Design review of a nanobody against a bacterial GCN5-related N-acetyltransferase

The target was a bacterial GCN5-related N-acetyltransferase, from a family of enzymes that typically transfer acetyl groups from acetyl-CoA.

Target sequence, possibly one domain of the protein: MGYVIRAALESDAQGINEVSQYLGYSALSLSESLLKLQALLNSSNDWVYVAQLNDHVVGWLHLFYAHRLASESFYEIGGLVVSEDVRGQGIGRALVQYALDAHKGKFRVRCNELRTDSHQFYEAIGFSSSKSQRVFQIRL

The site combined the target's N-terminal residues and first strand, M1 through L9, with a helix carrying Y98, D101 and A102 and the following loop at H103 and K104. Neighbouring strands supplied the aromatic side chains of W47 and Y49.

The binder was a 116-residue nanobody, numbered here sequentially rather than by an antibody scheme. Every structure and outcome came from computational prediction, and nothing was measured in a laboratory.

Starting design: EVQLVESGGGLVQAGGSLRLSCAASGSISSIVNQGWYRQAPGKQRVVVASIYGSGITYYSNSVKGRFTISRDNAKNTVYLQMNSLKPEDTAVYYCWLFLRGAKAYWGQGTQVTVSS

In silico complex, binder last:
Amino acid sequence: MGYVIRAALESDAQGINEVSQYLGYSALSLSESLLKLQALLNSSNDWVYVAQLNDHVVGWLHLFYAHRLASESFYEIGGLVVSEDVRGQGIGRALVQYALDAHKGKFRVRCNELRTDSHQFYEAIGFSSSKSQRVFQIRL
Amino acid sequence: EVQLVESGGGLVQAGGSLRLSCAASGSISSIVNQGWYRQAPGKQRVVVASIYGSGITYYSNSVKGRFTISRDNAKNTVYLQMNSLKPEDTAVYYCWLFLRGAKAYWGQGTQVTVSS
């Protein structure tokens, strides 16, 4: 195939940052992006997978493990980004499938209720919708 | 629990060939993928070739058509056949193995030096 899915290395920080601009966020500096990636790579509860096509990072997935005190623990897809230039080539599905193949357990992903394209995407891979939740937050 | 041992490196003239081997021992579970990275002096480690548990392969653009990855499941060994070698291929070559359970393993590396 023309792409590889693999675990991220620290040297992927620039490529990850460049692809992340497709989410509409302001670009981080390279040093900020590197610090964020290093934190995830040093965590025993976080994994970052990248898709590489023609020697360039074209997508990434962040997976984390949520320890739960009284209920079943689970893996959550915390982020999935694919470059617009390569969308429609199944790279997003390949990233998710790699994570499902690499880990054993319960998997969760949360989507904005208004994003029906994301709902269809995960259902096509084999996820089932379960519930909606209201998010409350506070900044201290 | 899993050990990886590379062999087959060495010194070769430009245009020559080498075959790298990576033998895996220990508890080998379901393979997600495995392959070869290389690191040239003063540079970052980069992927060269990969083979999935399914047998699907990947090659970086710099080695396509010259390098071939293959796997012998009976020996738990992955090979990298390197043909038409160039001085730019000079590096330490690391094999790697990624297993279900997110278990990643690296070999110690084998030096490949291509003289002009």

In the starting model, binder N33 in CDR1 and Y52 in CDR2 both hydrogen-bonded to the backbone of target I5. Together with binder V32 and F98, they also surrounded target Y98. Binder I56, T57 and Y58 lay along the target's N-terminus, while CDR3 residues R100, G101 and A102 hydrogen-bonded to the backbone at the end of the target helix.

The first step, G101->R in CDR3, was predicted to be strongly deleterious. The glycine had shared a backbone hydrogen bond with target A102, and with arginine there the binder could no longer be placed with confidence. Such a close approach between main chains may have left no room for a side chain.

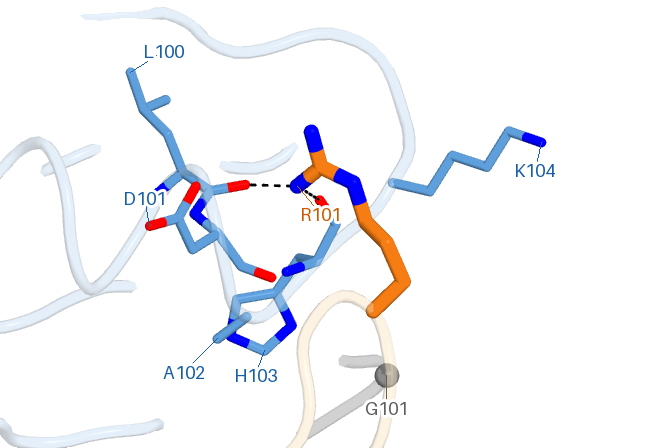
Binder G101->R near target D101, A102 and H103, with the old residue in gray, the new one in orange and target residues in blue. Each close-up shows one of several predicted models, with close polar atoms joined by dashes; the description keeps to bonds found in a majority of the models.

R100->E was predicted to be beneficial, and this design became the current lead. Arginine had hydrogen-bonded to the backbone of target D101, whereas glutamate rested against target K104. Binder V32 also gained contact with target D101. Exchanging a positive charge for a negative one beside a lysine plausibly helped, although the modelled contact was packing rather than a salt bridge.

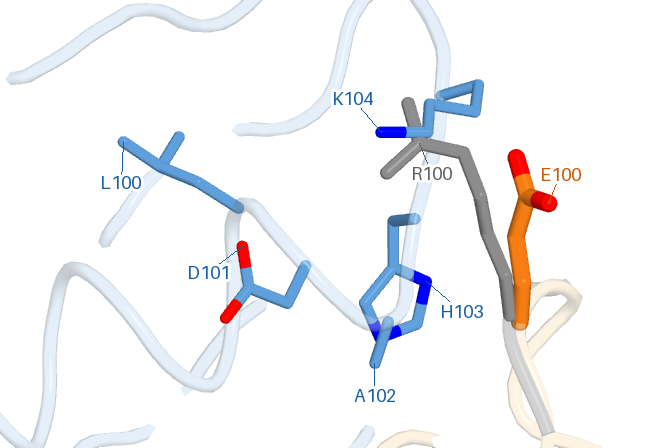
Binder R100->E beside target D101, A102 and K104.

For N33->G, the prediction was strongly deleterious. Asparagine had hydrogen-bonded to both the backbone of target I5 and target Y98, while also lying against that tyrosine. Glycine gave no reliable complex, probably because it removed a side chain that linked the strand and helix portions of the site.

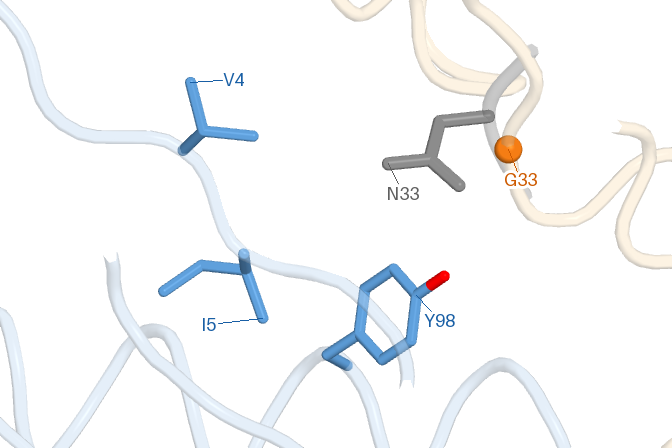
Binder N33->G with target V4, I5 and Y98.

The combination Y58->F + F98->Y + L99->F was predicted to be highly deleterious, leaving the binding mode uncertain. Binder Y58 had covered target G2, Y3 and V4, binder F98 had nestled among target Y49, Y98 and A102, and binder L99 had only grazed target A102. An added hydroxyl at position 98 might have suited its largely nonpolar surroundings poorly, but the effects of the three changes could not be separated.

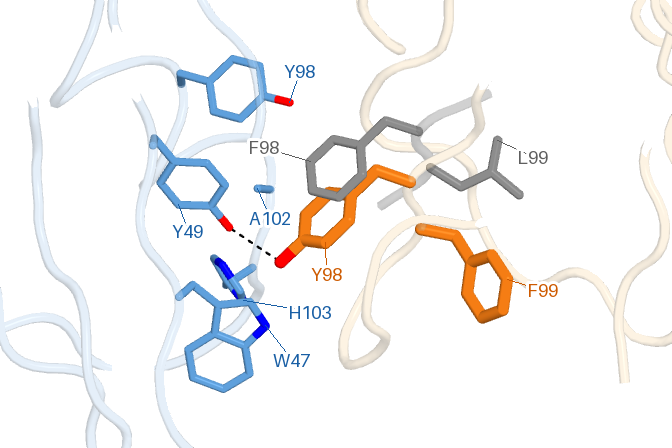
Binder F98->Y + L99->F near target W47, Y49, Y98 and A102.

Y52->L + E100->L + G101->R was also predicted to be strongly deleterious. It replaced the tyrosine that touched target M1 and Y98 and bonded to the I5 backbone, the glutamate beside target K104, and the glycine paired with target A102. No dependable arrangement emerged. Since G101->R had been damaging alone, it may have been enough to account for this result.

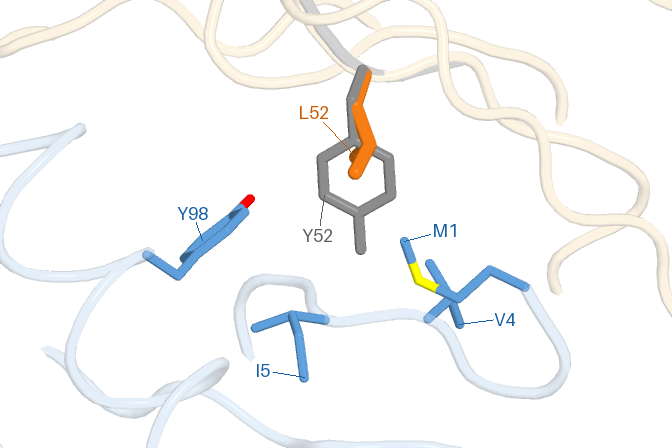
Binder Y52->L, overlaid on the earlier design's pose, with target M1, I5 and Y98.

Next came G101->Y, predicted to be severely deleterious. The lead's backbone hydrogen bond to target A102 gave way to an uncertain placement of the whole binder. A neutral ring had now fared like a charged chain, which suggested a problem of space or backbone shape.

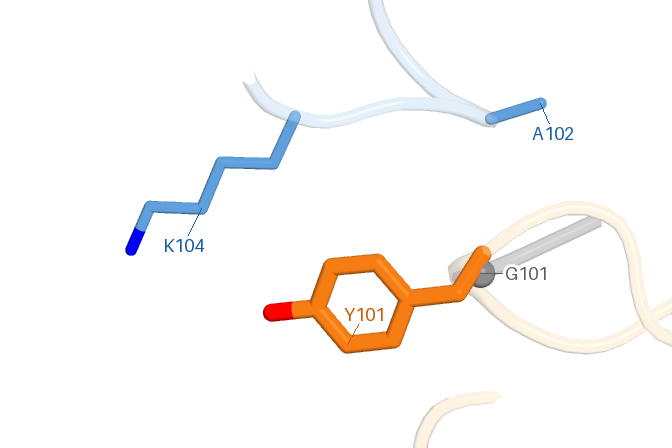
Binder G101->Y next to target A102 and K104.

F98->D was predicted to be deleterious, though less severely. Phenylalanine had contacted target Y49, Y98 and A102, but aspartate kept only Y98, to which it also hydrogen-bonded. Binder N33 lost its hydrogen bond to that tyrosine, and binder Y52 and A102 lost their packing against target M1 and W47, respectively. New contacts from binder W96 to target R6, and from binder K103 to the backbone of target S43 and D46, did not compensate. A small charged group was probably a poor substitute for a ring on this aromatic patch.

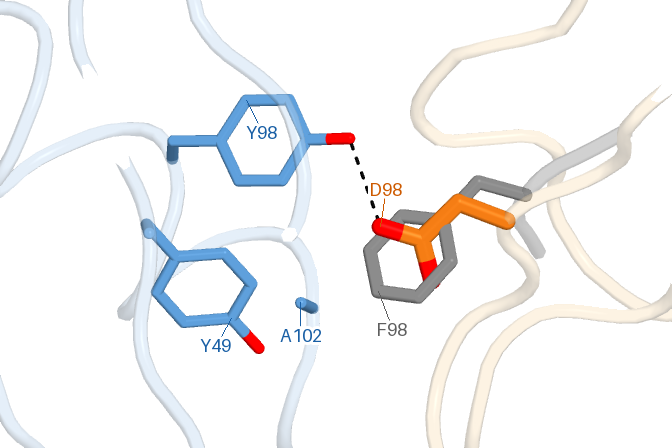
Binder F98->D among target Y49, Y98 and A102.

A strongly deleterious effect was predicted for Y58->L. The tyrosine had stretched across target G2, Y3 and V4, and the leucine variant had no well-defined docking. Leucine is hydrophobic but branched, so the result suggested that this extended segment preferred a broad, flat ring.

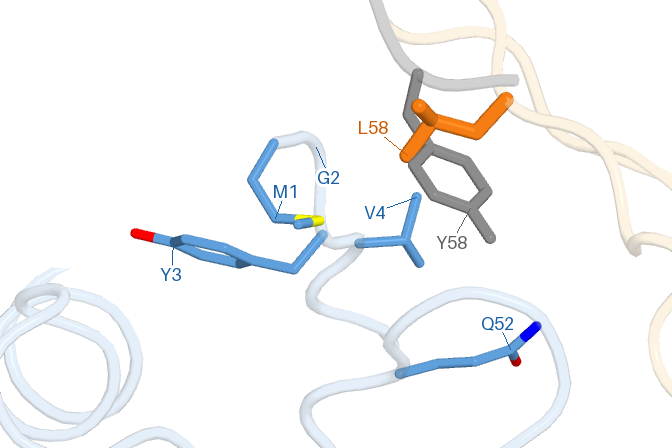
Binder Y58->L alongside target G2, Y3, V4 and Q52.

Together, V32->L + F98->L + G101->S were predicted to be highly deleterious. Binder V32 had touched target Y98, D101 and A102, with binder F98 on the adjoining aromatic patch and G101 bonded to target A102. All three changes therefore fell around the same helix, and no trustworthy complex remained. Losing the glycine was a likely contributor, although either leucine could also have disturbed the fit.

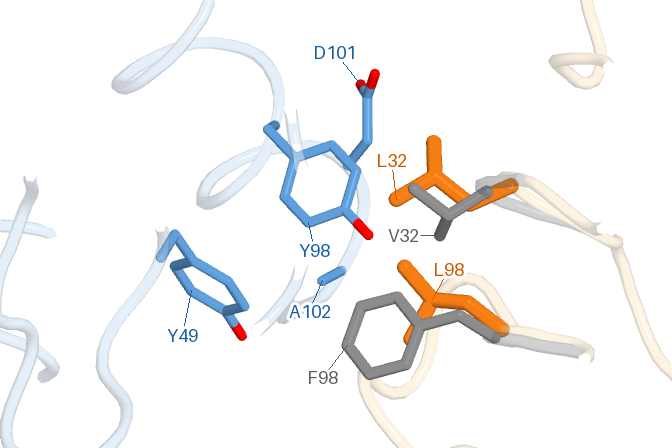
Binder V32->L + F98->L, superimposed on the earlier pose, with target Y49, Y98, D101 and A102.

Y52->G was predicted to be strongly deleterious. Tyrosine had provided both packing, against target M1 and Y98, and a hydrogen bond to the backbone of target I5. Without that side chain the binder found no convincing position. Both roles may have mattered, and glycine could also have loosened CDR2.

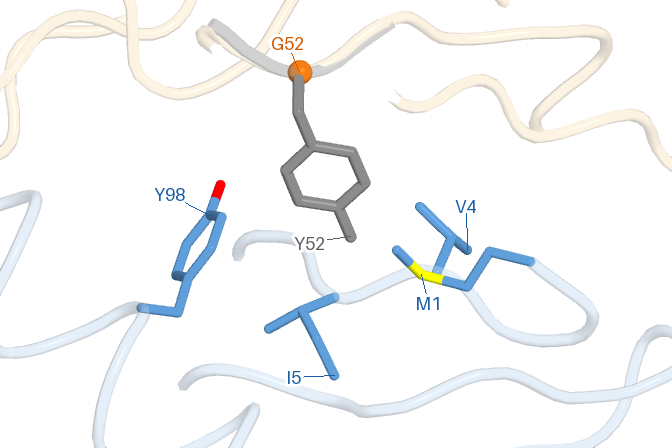
Binder Y52->G, placed on the earlier pose, near target M1, V4, I5 and Y98.

With G101->V, the prediction was again severely deleterious. Valine is much smaller than arginine or tyrosine, yet the arrangement that paired this residue's backbone with target A102 was no longer predicted reliably. Branching close to the main chain restricts its angles, so valine may have prevented a turn that glycine made easily.

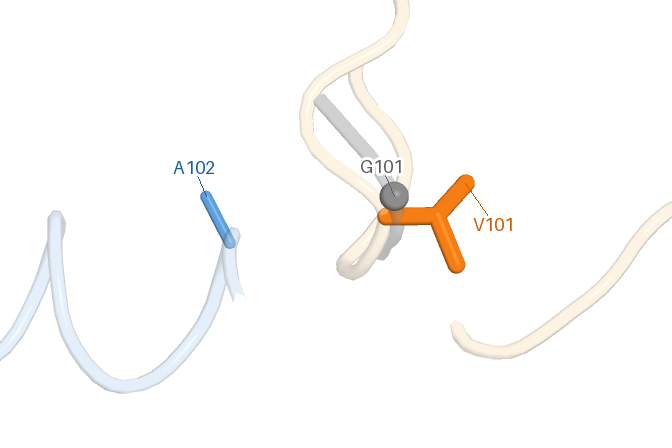
Binder G101->V, overlaid on the earlier pose, beside target A102.

E100->D was predicted to be strongly deleterious. Glutamate had lain against target K104, and shortening it by one methylene left the complex poorly defined. Negative charge alone was thus insufficient. Reach or loop conformation may have mattered, since the longer arginine had also supported an interface, but the contacts did not explain so large a loss.

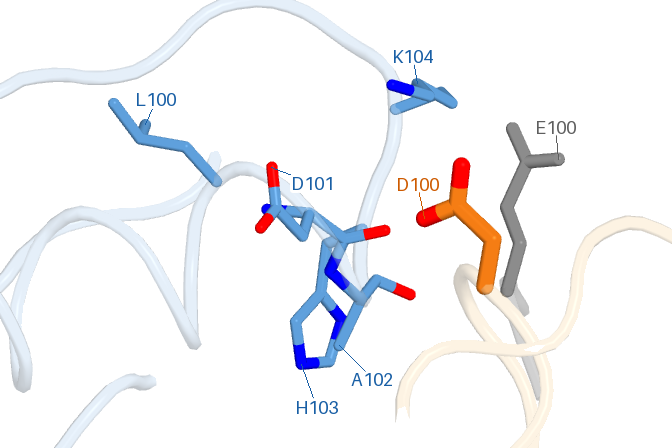
Binder E100->D, set on the earlier pose, with target D101, H103 and K104.

N33->Q was predicted to be beneficial and joined E100 in the current lead. Glutamine kept the hydrogen bonds to the target's I5 backbone and Y98, as well as the packing on that ring. Elsewhere, binder V32, Y52 and Y58 lost contact with target D101, M1 and G2, respectively. The longer amide may have bridged strand and helix with better geometry, though the contacts themselves offered no clear reason for the gain.

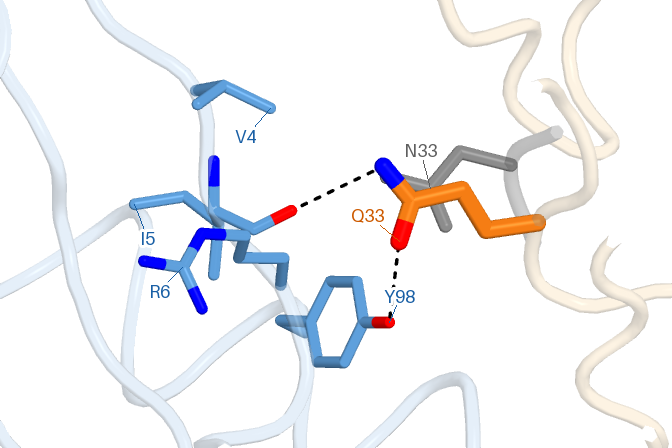
Binder N33->Q with target V4, I5, R6 and Y98.

The step Y58->R + F98->L + K103->E was predicted to be highly deleterious, with no credible docking. It removed one ring from target Y3 and V4 and another from target Y49, Y98 and A102. Binder K103 had made no consistent contact. The lost aromatic surfaces seemed the likelier cause, but none of these changes was tested alone.

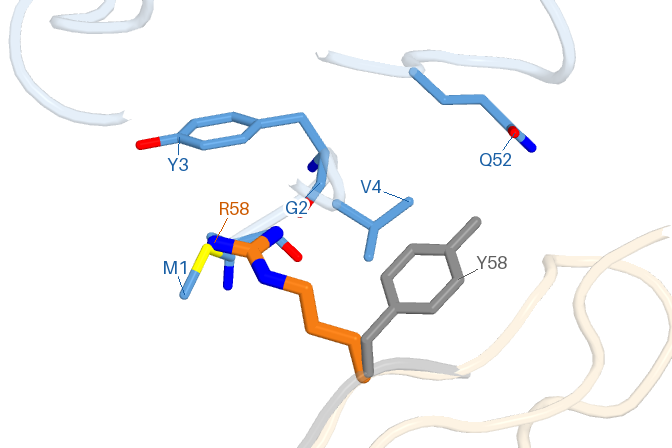
Binder Y58->R, superimposed on the earlier pose, near target Y3, V4 and Q52.

For Y52->K + F98->Y + A102->F, the predicted effect was strongly deleterious. Binder Y52 had engaged target I5 and Y98, binder F98 had occupied the aromatic patch, and the backbone of binder A102 had hydrogen-bonded to target W47 in the current lead. The variant could not be positioned reliably. Lysine may have failed to replace the tyrosine's contacts, or the larger CDR3 residues may have crowded the site.

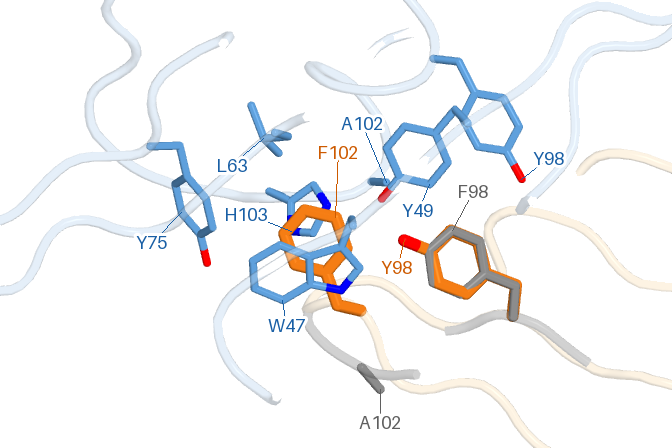
Binder A102->F + F98->Y, laid over the earlier pose, with target W47, Y49, Y98 and H103.

I56->D + Y58->W + A104->E was predicted to be beneficial, and all three changes entered the current lead. Tryptophan kept the tyrosine's contacts with target Y3 and V4, while aspartate only brushed target M1, against which isoleucine had packed. Binder E104 made marginal contact with target A7, where alanine had had no steady partner, and binder V32 regained target D101. A broader ring on the strand was a plausible explanation, but the added negative charges could also have contributed.

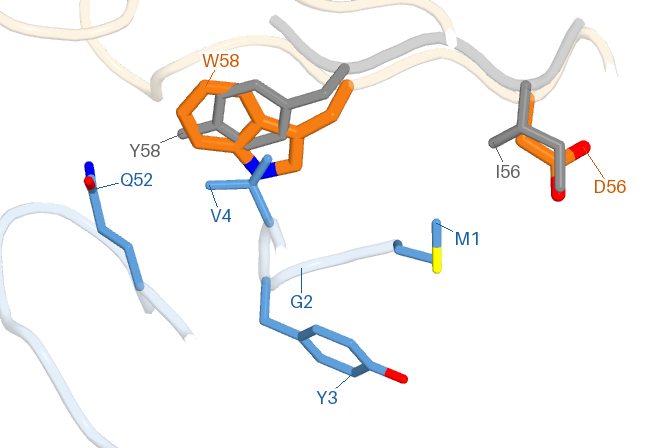
Binder Y58->W + I56->D along target M1, G2, Y3 and V4.

G101->D was predicted to be strongly deleterious. Replacing the glycine that bonded to the backbone of target A102 once more left the binder without a reliable placement. Positive, negative, aromatic and branched residues had all fared badly here, which pointed to a need for glycine's small size or backbone freedom.

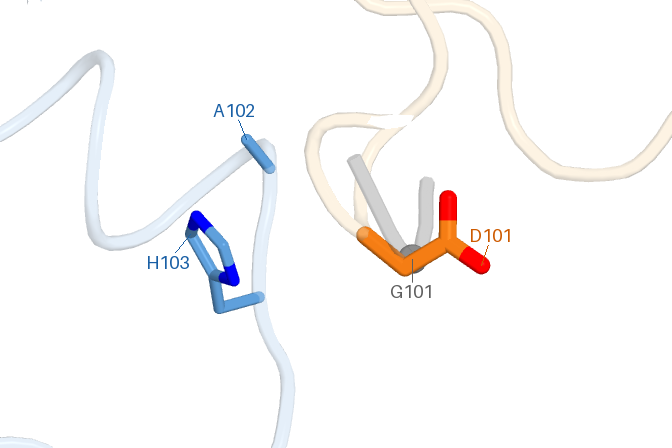
Binder G101->D, overlaid on the earlier pose, beside target A102 and H103.

The best design overall carried N33->Q + I56->D + Y58->W + R100->E + A104->E. It was predicted to be far better than the starting design, and its interface was modelled with confidence.

Final design: EVQLVESGGGLVQAGGSLRLSCAASGSISSIVQQGWYRQAPGKQRVVVASIYGSGDTWYSNSVKGRFTISRDNAKNTVYLQMNSLKPEDTAVYYCWLFLEGAKEYWGQGTQVTVSS

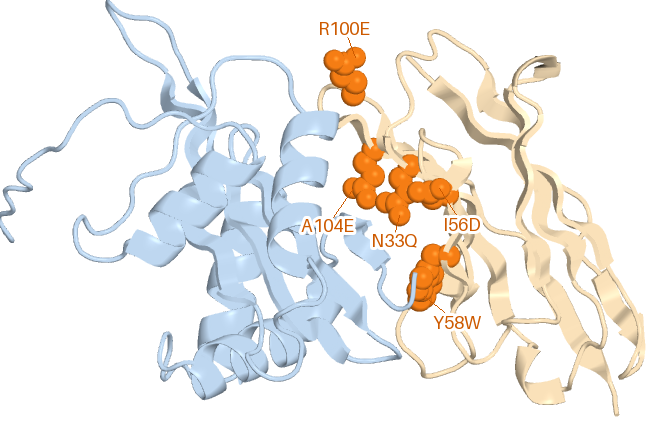
The final complex, with the target in pale blue, the binder in pale orange and the side chains that differed from the start as orange spheres.

The predictions favored a binder that held the target's first strand and the end of its helix together. At the centre, this meant an amide at binder position 33, preferably glutamine, and tyrosine at 52, each bonding to the backbone of target I5 and packing against target Y98. Phenylalanine at binder 98 covered target Y49, Y98 and A102, with binder V32 also resting on the helix. Position 58 favored tyrosine or tryptophan over target Y3 and V4, although tryptophan was tried only alongside binder D56 and E104, and phenylalanine only within a deleterious combination.

At the helix end, the predictions favored glutamate at binder 100 beside target K104 and glycine at 101, with binder G101 and A102 both bonding to the backbone of target A102. The framework added contacts whose importance went untested: binder Y37 and W106 with target L9, binder Q44 with target S11, binder V47 with target R6, and binder N61 with target N54. The changes to avoid, on these predictions, were adding a side chain at binder 101, stripping 33 or 52 down to glycine, putting leucine at 58, and placing aspartate at either 98 or 100.